# Mutating a minibinder against the CsgBAC operon transcriptional regulatory protein

Target, the bacterial CsgBAC operon transcriptional regulatory protein: MINFSGNLSSSRQIVFITHPSIQSQAFANYLTNTLSVRVTLHNINKPLTQRLPKESVILFDIAVSNKKLNGLWRDIIRSCAENPRLLIINSAQKYELYEMAQWPALYGVFRHDDDESRLIEGVKAVLNGEQTAELSVMHPAMYAADHTSIPTESSPLTERECEILNELRCGATNMDIARALFISENTVRTHLYNVFRKLSVKNRTQAVSWANEHLRH

Starting binder, 64 residues: SFTIPNVSSGELFRLLKSLRRAFENGDLIDVDEGTKFLYDRSPGMTLEEAKEVAKRVKEEMKAQ

Co-folded model of the target and the binder:
């Protein structure tokens, strides 16, 4: 089911998921300057360090991804992003429609050899809440076939501790977690201390890595 | 953020894409050839800037 609300984001932002490089930075700068938007470049191989902003446009560079990373990022976008608009860029010329339909909130797919102006206009359209013409036959919100709720296996963590790890996985700060769970930041710190101790990790980056490997959405 | 004063971000992006393709195709094999490629195609780029850019592209391609 396609749901165009027609709402425009009051703060235009793009999260660009790719390999950091001189080329990807130049493209991020080009988008920033041309479209007057904030572009945050995120290393595809690193966990989130902050929440994805609500209604973010996500540019996903599929050419630097793989099957494992595709699965991970589909899960992160599905579970952690609030009303995102996803654009896949740099796809192979031939792509399987079935594979693209698995991506949540997909608004467009651009091939690695698509004309630059077509890509820029596509990004501009999605910032304004529009799907690109290339997706006229797709319905991005049509199905998330959710055969896999990620079971919390019998782990050393309590239910609350698993909740907190999932929030960390999404890039939540202690304030975000406190707000989401209706508890104080001090209480969040206490839970995090217990989580780190139980997992034998030193910091939240390690805890997020543990969660990405052992908890599935 | 990486910028070159007299080269727009759009021009820089297009130059880098072309340079990477030329390295991938084997049309250019080393930093000296990459430097010349950039310098010949960008009037706003100094020779020193072209060398630094070509060097970074080669380094980043090796890391991928």
């Amino acid at each position: 089911m396609i749901n165009f609300s027609g709402n425009l984001s009051s703060s235009r932002q793009i999260v660009f998921i790719t390999h950091p490089s001189i080329q990807s930075q130049a493209f991020a700068n080009y988008l920033t300057n041309t479209l007057s938007v904030r572009v945050t470049l995120h290393n595809i191989n690193k966990p989130l360090t902050q929440r994805l902003p609500k209604e973010s446009v996500i540019l996903f560079d599929i050419a630097v991804s793989n099957k494992k990373l595709n699965g991970l990022w589909r899960d992160i976008i599905r579970s952690c992003a609030e009303n995102p608009r996803l654009l896949i860029i740099n796809s192979a010329q031939k792509y399987e429609l079935y594979e693209m339909a698995q991506w949540p909130a997909l608004y467009g797919v651009f091939r690695h050899d698509d004309d630059e102006s077509r890509l820029i206009e596509g990004v501009k359209a999605v910032l304004n809440g529009e799907q690109t013409a290339e997706l006229s036959v797709m319905h991005p919100a049509m199905y998330a076939a959710d055969h896999t709720s990620i079971p919390t296996e019998s782990s050393p963590l309590t239910e609350r501790e698993c909740e907190i790890l999932n929030e960390l996985r999404c890039g939540a700060t202690n304030m975000d977690i406190a707000r989401a769970l209706f508890i104080s930041e001090n209480t969040v710190r206490t839970h995090l201390y217990n989580v780190f101790r139980k997992l034998s990790v030193k910091n939240r980056t390690q805890a997020v890595s543990w969660a990405n490997e052992h908890l599935r959405h | 953020s990486f910028t070159i004063p007299n080269v727009s971000s759009g021009e820089l992006f297009r130059l880098l894409k072309s340079l990477r393709r030329a390295f991938e195709n084997g049309d250019l094999i080393d930093v000296d050839e990459g430097t010349k490629f950039l310098y010949d195609r960008s009037p706003g780029m100094t020779l020193e800037e072209a060398k630094e850019v070509a060097k970074r592209v080669k380094e980043e391609m090796k890391a991928q």

The site centred on a target helix carrying the nonpolar I22, A26 and F27, the aromatic Y30, and the polar Q23, N29 and N33. Target S21 lay in the preceding loop, and E116 on another helix.

The binder approached with S9, L12, F13, R14 and L16 on helix 1, R56 and E60 on helix 3, and S1 and F2 in its opening loop. Nothing was measured in a laboratory; all structures and effects on binding were computed. Each candidate was built on, and compared with, the best design so far, called the baseline. Mutations always refer to the binder.

1. Think of E60L as a large predicted downgrade to binding. On helix 3, E60 had rested against target S21 and I22 and hydrogen-bonded to the I22 backbone. With leucine, the binder could not be placed reliably. A leucine side chain cannot form that bond, which may explain the loss.

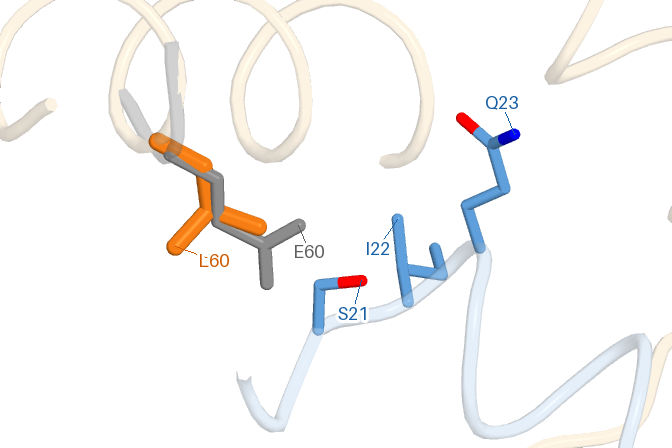
E60L laid onto the earlier pose, with the old side chain gray, the new one orange, and target S21, I22 and Q23 blue. Here and below, any dashes link polar atoms that lie close in one sampled model; the text counts only contacts that most of the models share.

2. Had T3Q/L16W/K17L been adopted, the predicted hold on the target would have been far weaker. Binder L16 had packed against target I22 and Q23, while T3 only grazed target N29, and K17 target Q23 and H112. No dependable binding arrangement emerged. Tryptophan may have crowded position 16, but its effect was not isolated.

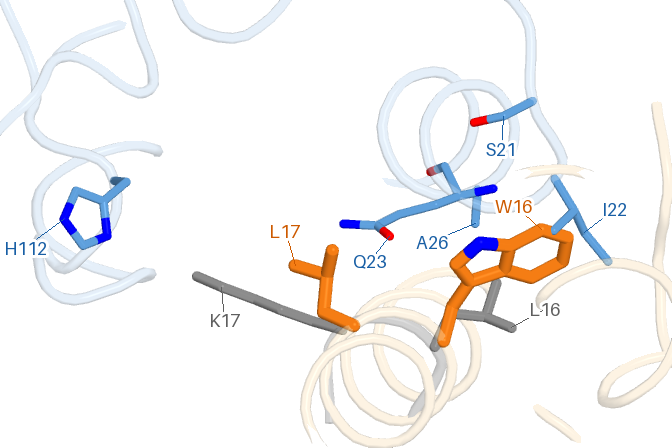
K17L and L16W laid onto the earlier pose, with target I22, Q23, A26 and H112.

3. The L12Y/K17L/E60W variant bound far worse in the prediction, and its position on the target was uncertain. It replaced L12, which had touched target A26, along with the peripheral K17 and the hydrogen-bonding E60. Either new aromatic ring could have disturbed the fit.

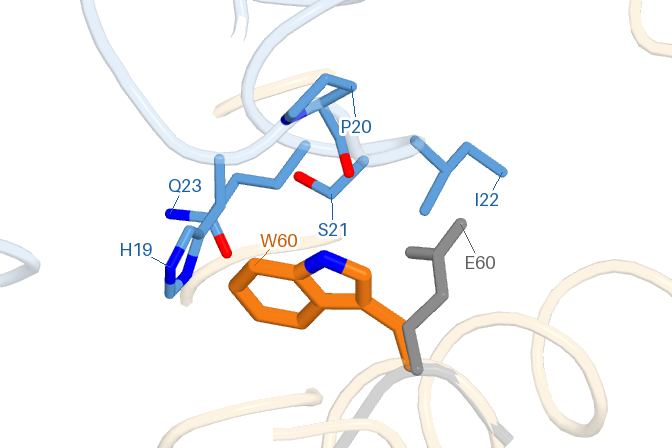
E60W laid onto the earlier pose, with target H19, S21, I22 and Q23.

4. Variant F13W behaved as a greatly improved binder in the calculation and became the baseline. On helix 1, phenylalanine had contacted target Q23, A26, F27 and Y30. Tryptophan kept A26, F27 and Y30 and reached E116 in place of Q23. Its broader ring probably covered this partly aromatic patch better. The gain came even though binder F2 lost a backbone hydrogen bond to target N29.

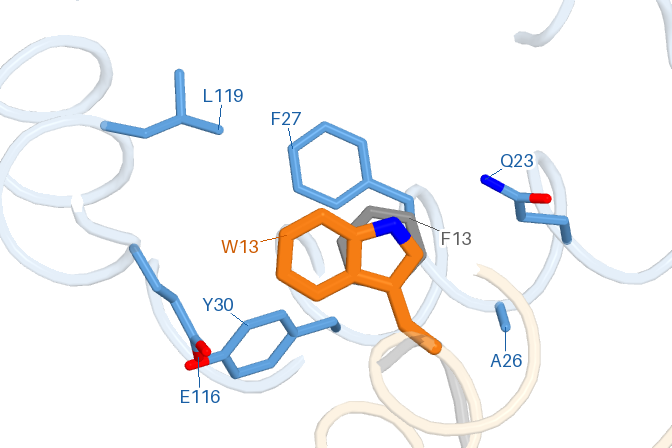
F13W, with the old binder laid onto the new pose, among target Q23, A26, F27, Y30 and E116.

5. F2Y/E33M/K36Y amounted to a large downgrade in predicted binding. Y2 kept the contact with target I22 and regained the backbone bond to N29, and binder V53 also met I22. Positions 33 and 36, on helix 2, made no lasting target contact before or after. The contacts did not explain this loss.

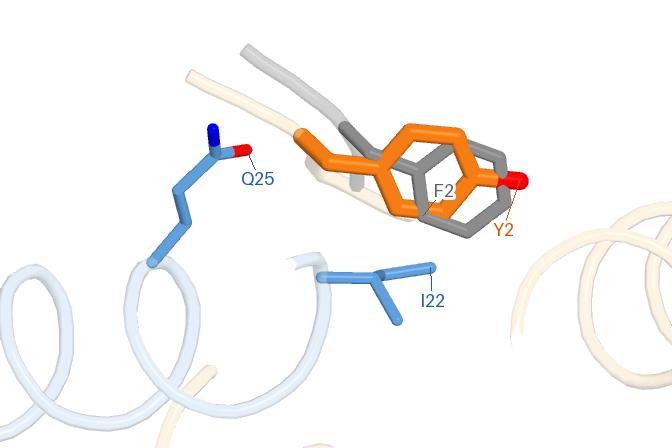
F2Y beside target I22 and Q25.

6. With S9M adopted, the target was expected to be held much more weakly. Serine on helix 1 had touched target N29 and Y30 and hydrogen-bonded to N33. Methionine touched the same residues without the bond. A long, greasy side chain probably fitted this polar edge poorly.

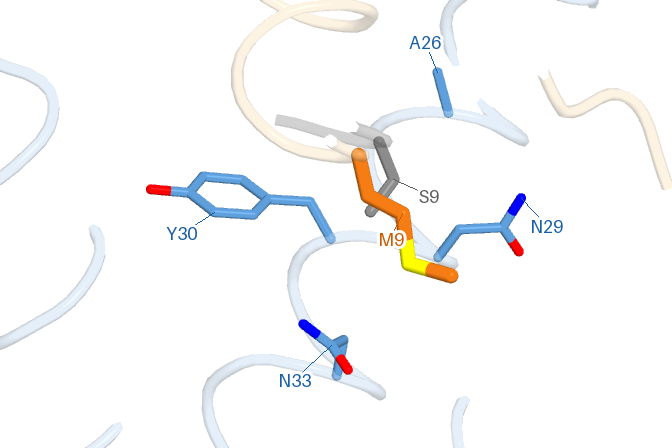
S9M beside target A26, N29, Y30 and N33.

7. The G10V/I29S/V57L variant was predicted to bind far worse. V10 leaned on target Y30, which glycine had only brushed, but binder R14 lost its packing against target E116. On helix 3, L57 scarcely reached target I22, where valine had packed. Loop position 29 stayed clear of the target. Either weakened contact could have mattered, as could an effect on the binder's fold.

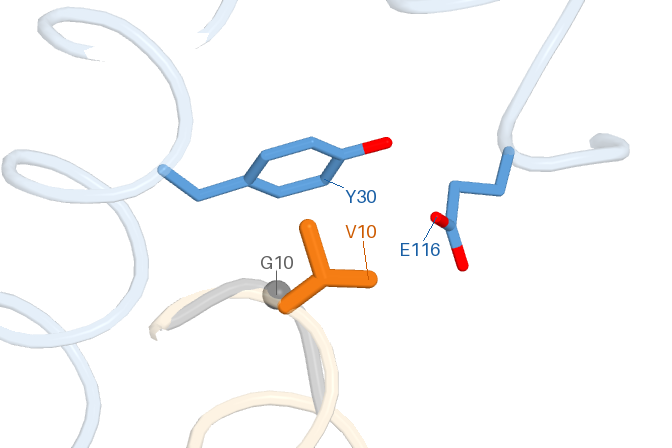
G10V with target Y30 and E116.

8. Variant L16A was modelled as an improved binder and joined F13W in the baseline. Alanine kept leucine's contact with target Q23 but gave up I22. Meanwhile binder L12 gained target I22, and binder W13 and K17 gained Q23. Removing bulk apparently let helix 1 settle closer, so a mutation is worth judging by its neighbours' contacts too.

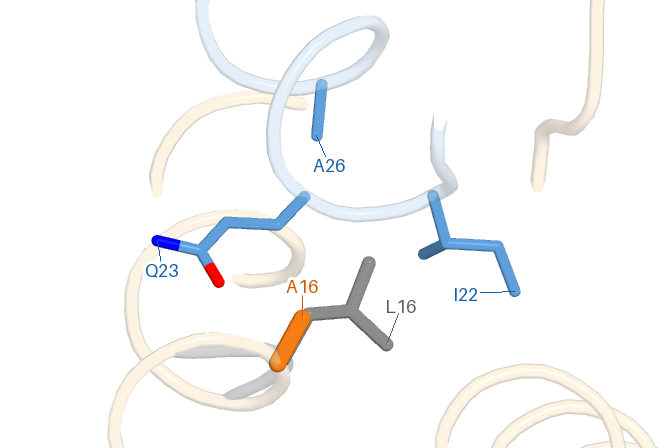
L16A beside target I22, Q23 and A26.

9. Think of E60R as a steep downgrade in computed binding. Glutamate had still touched target S21 and bonded to the I22 backbone, whereas arginine left no trustworthy placement. A carboxylate can accept a hydrogen bond from a backbone NH, a role the positively charged arginine side chain presumably could not fill.

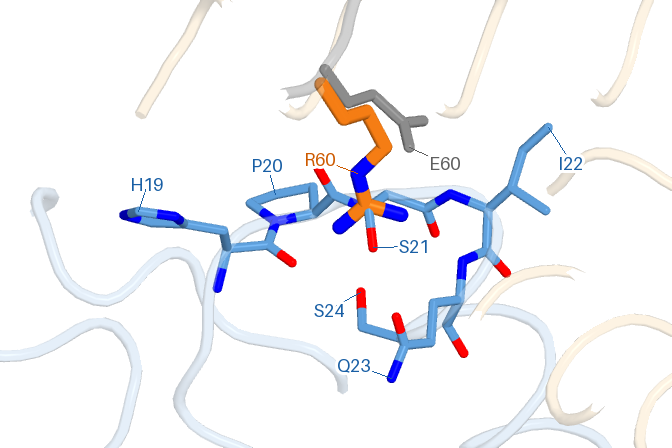
E60R laid onto the earlier pose, with target H19, S21, I22 and S24.

10. Had R14I/E60Y/Q64L been kept, the modelled grip would have been far weaker. Binder R14 had hydrogen-bonded to target Y30 and formed a salt bridge with E116, and the terminal Q64 had rested on target H19. The complex was now too uncertain for contacts to be read. Losing the charged groups of both R14 and E60 was a plausible cause.

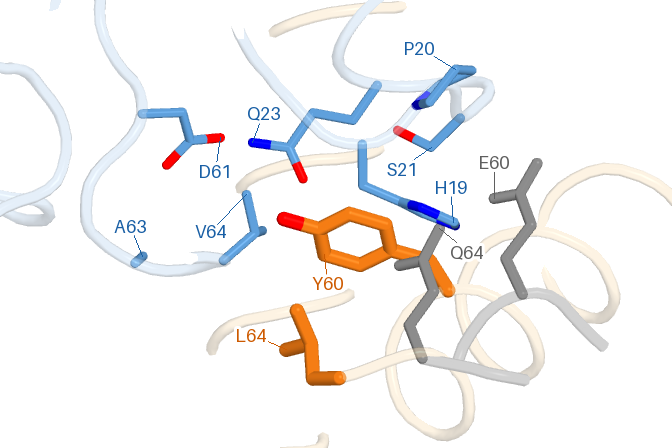
E60Y and Q64L with target H19, P20, S21 and Q23.

11. The R14N variant bound much worse, according to the prediction. Asparagine still hydrogen-bonded to target E116, but the salt bridge and the bond to target Y30 were gone. This single mutation suggested that polarity was insufficient without arginine's charge or reach.

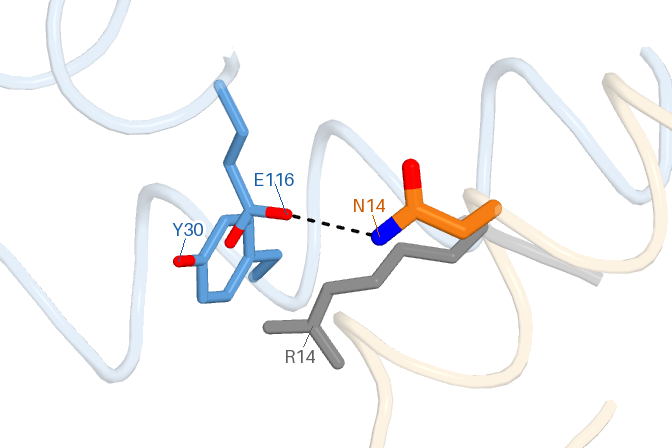
R14N with target Y30 and E116.

12. Variant S1P/R14K/E60H behaved as a severely compromised binder in the calculation, with no convincing fit to the target. Binder S1 had touched target Q25. Lysine preserved the charge at position 14, but histidine removed the carboxylate at 60. The result matched the other E60 replacements and left lysine's own effect unknown.

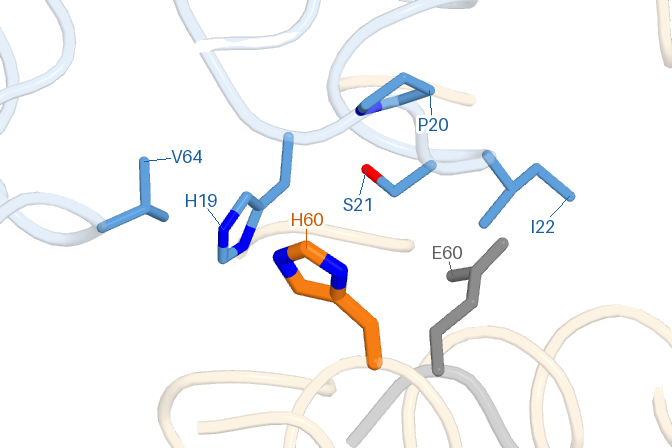
E60H with target H19, P20, S21 and I22.

13. W13L counted as a large predicted downgrade. By then the tryptophan had spanned target Q23, A26, F27, Y30, E116 and L119. With leucine, the binder's location became unclear. Hydrophobicity alone seemed unable to replace a broad, flat ring.

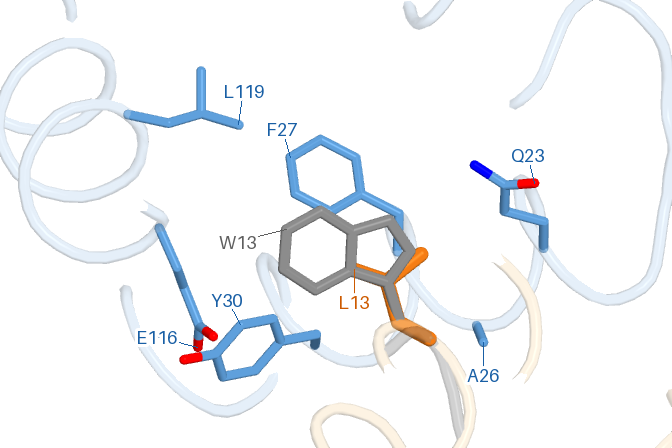
W13L laid onto the earlier pose, with target Q23, A26, F27, Y30, E116 and L119.

14. With A16Y in place, the target was predicted to be held far more weakly. Tyrosine reached target I22 and A26 as well as alanine's partner Q23, but binder L12 lost its contact with I22. The ring probably undid the close seating that alanine had allowed.

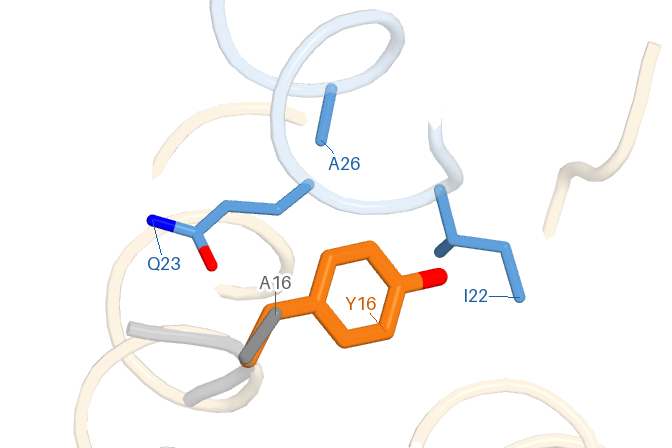
A16Y beside target I22, Q23 and A26.

15. The L12I/R21I/E60A variant was computed to bind far worse. I12 kept target A26 but lost I22, and position 21 lost its faint contact with target H112. A60 merely skimmed target S21, without the bond to the I22 backbone. Earlier candidates made E60A the leading suspect, although L12I may have contributed.

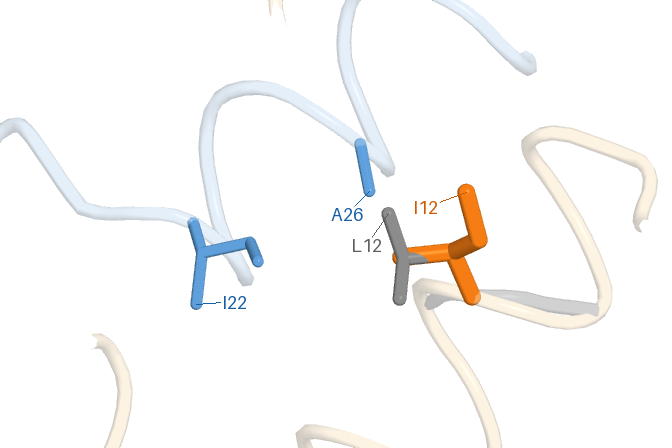
L12I beside target I22 and A26.

16. Variant F2Y/S9A/R21W was predicted to bind about as well as the baseline and was not carried forward. Y2 retained target I22, A9 retained target N29 and Y30, and W21 lost only a glancing contact with target H112. Binder S9 had already stopped bonding to target N33, so alanine may have had little to lose. Offsetting effects remained possible.

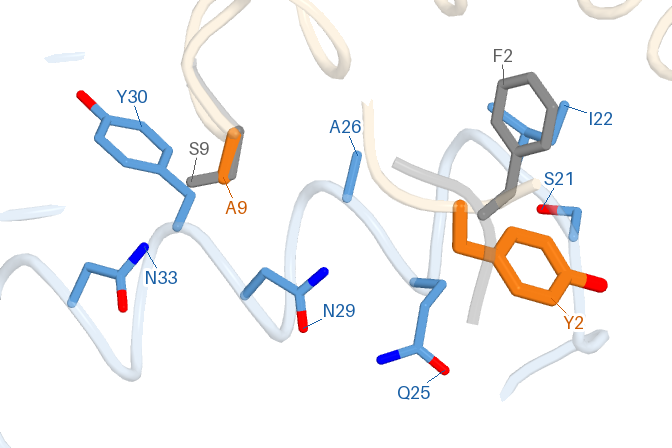
S9A and F2Y with target I22, Q25, N29, Y30 and N33.

17. Think of G10A/D27E/D32E as a predicted upgrade to binding, and all three mutations entered the baseline. A10 packed against target Y30, which glycine had hardly reached, while binder R14 kept target E116. Positions 27, in a loop, and 32, on helix 2, had no stable target contact either way. Alanine's methyl group and its preference for helices offered the simplest explanation, but no candidate separated it from the glutamates.

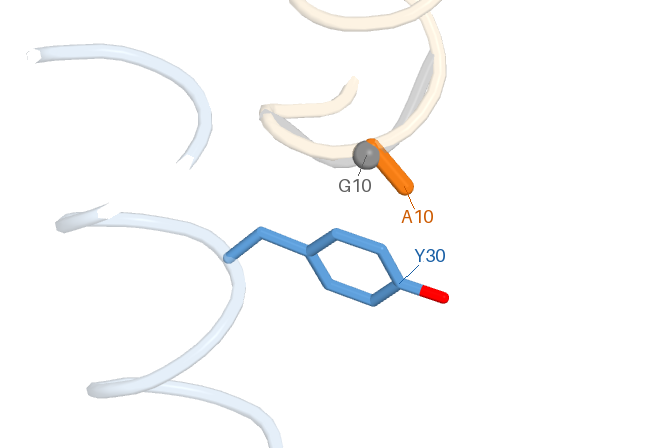
G10A beside target Y30.

The best design overall was F13W/L16A/G10A/D27E/D32E. It was predicted to bind far better than the starting design, and its interface was modelled with confidence.

Final binder: SFTIPNVSSAELWRLAKSLRRAFENGELIDVEEGTKFLYDRSPGMTLEEAKEVAKRVKEEMKAQ

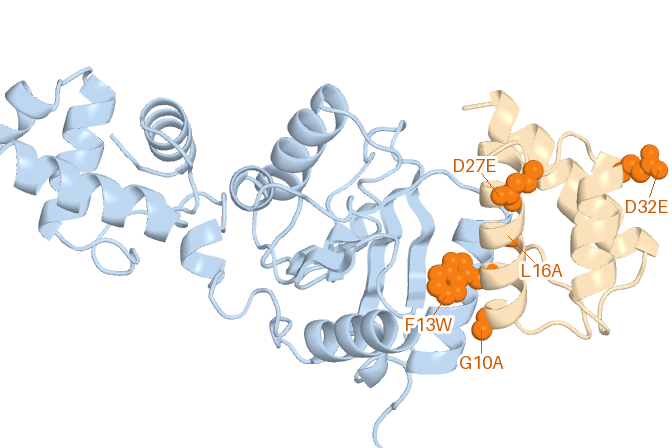
The final complex, with the target pale blue, the binder pale orange, and side chains that differ from the start as orange spheres.

The predictions favored three anchors on the binder. Position 13 needed a broad aromatic ring over target A26, F27 and Y30, with tryptophan the best tried. Position 14 suited arginine, paired with target E116. Position 60 suited glutamate, hydrogen-bonded to the target I22 backbone, and every candidate that replaced it fared far worse.

Around these anchors, the predictions favored small side chains on helix 1: alanine at 16 and, less certainly, alanine at 10 and serine or alanine at 9. Binder F2, L12, V53 and R56 completed the packing around target I22. The changes to avoid were added bulk at 9 or 16, a smaller aliphatic side chain at 13, a short neutral one at 14, and loss of the carboxylate at 60.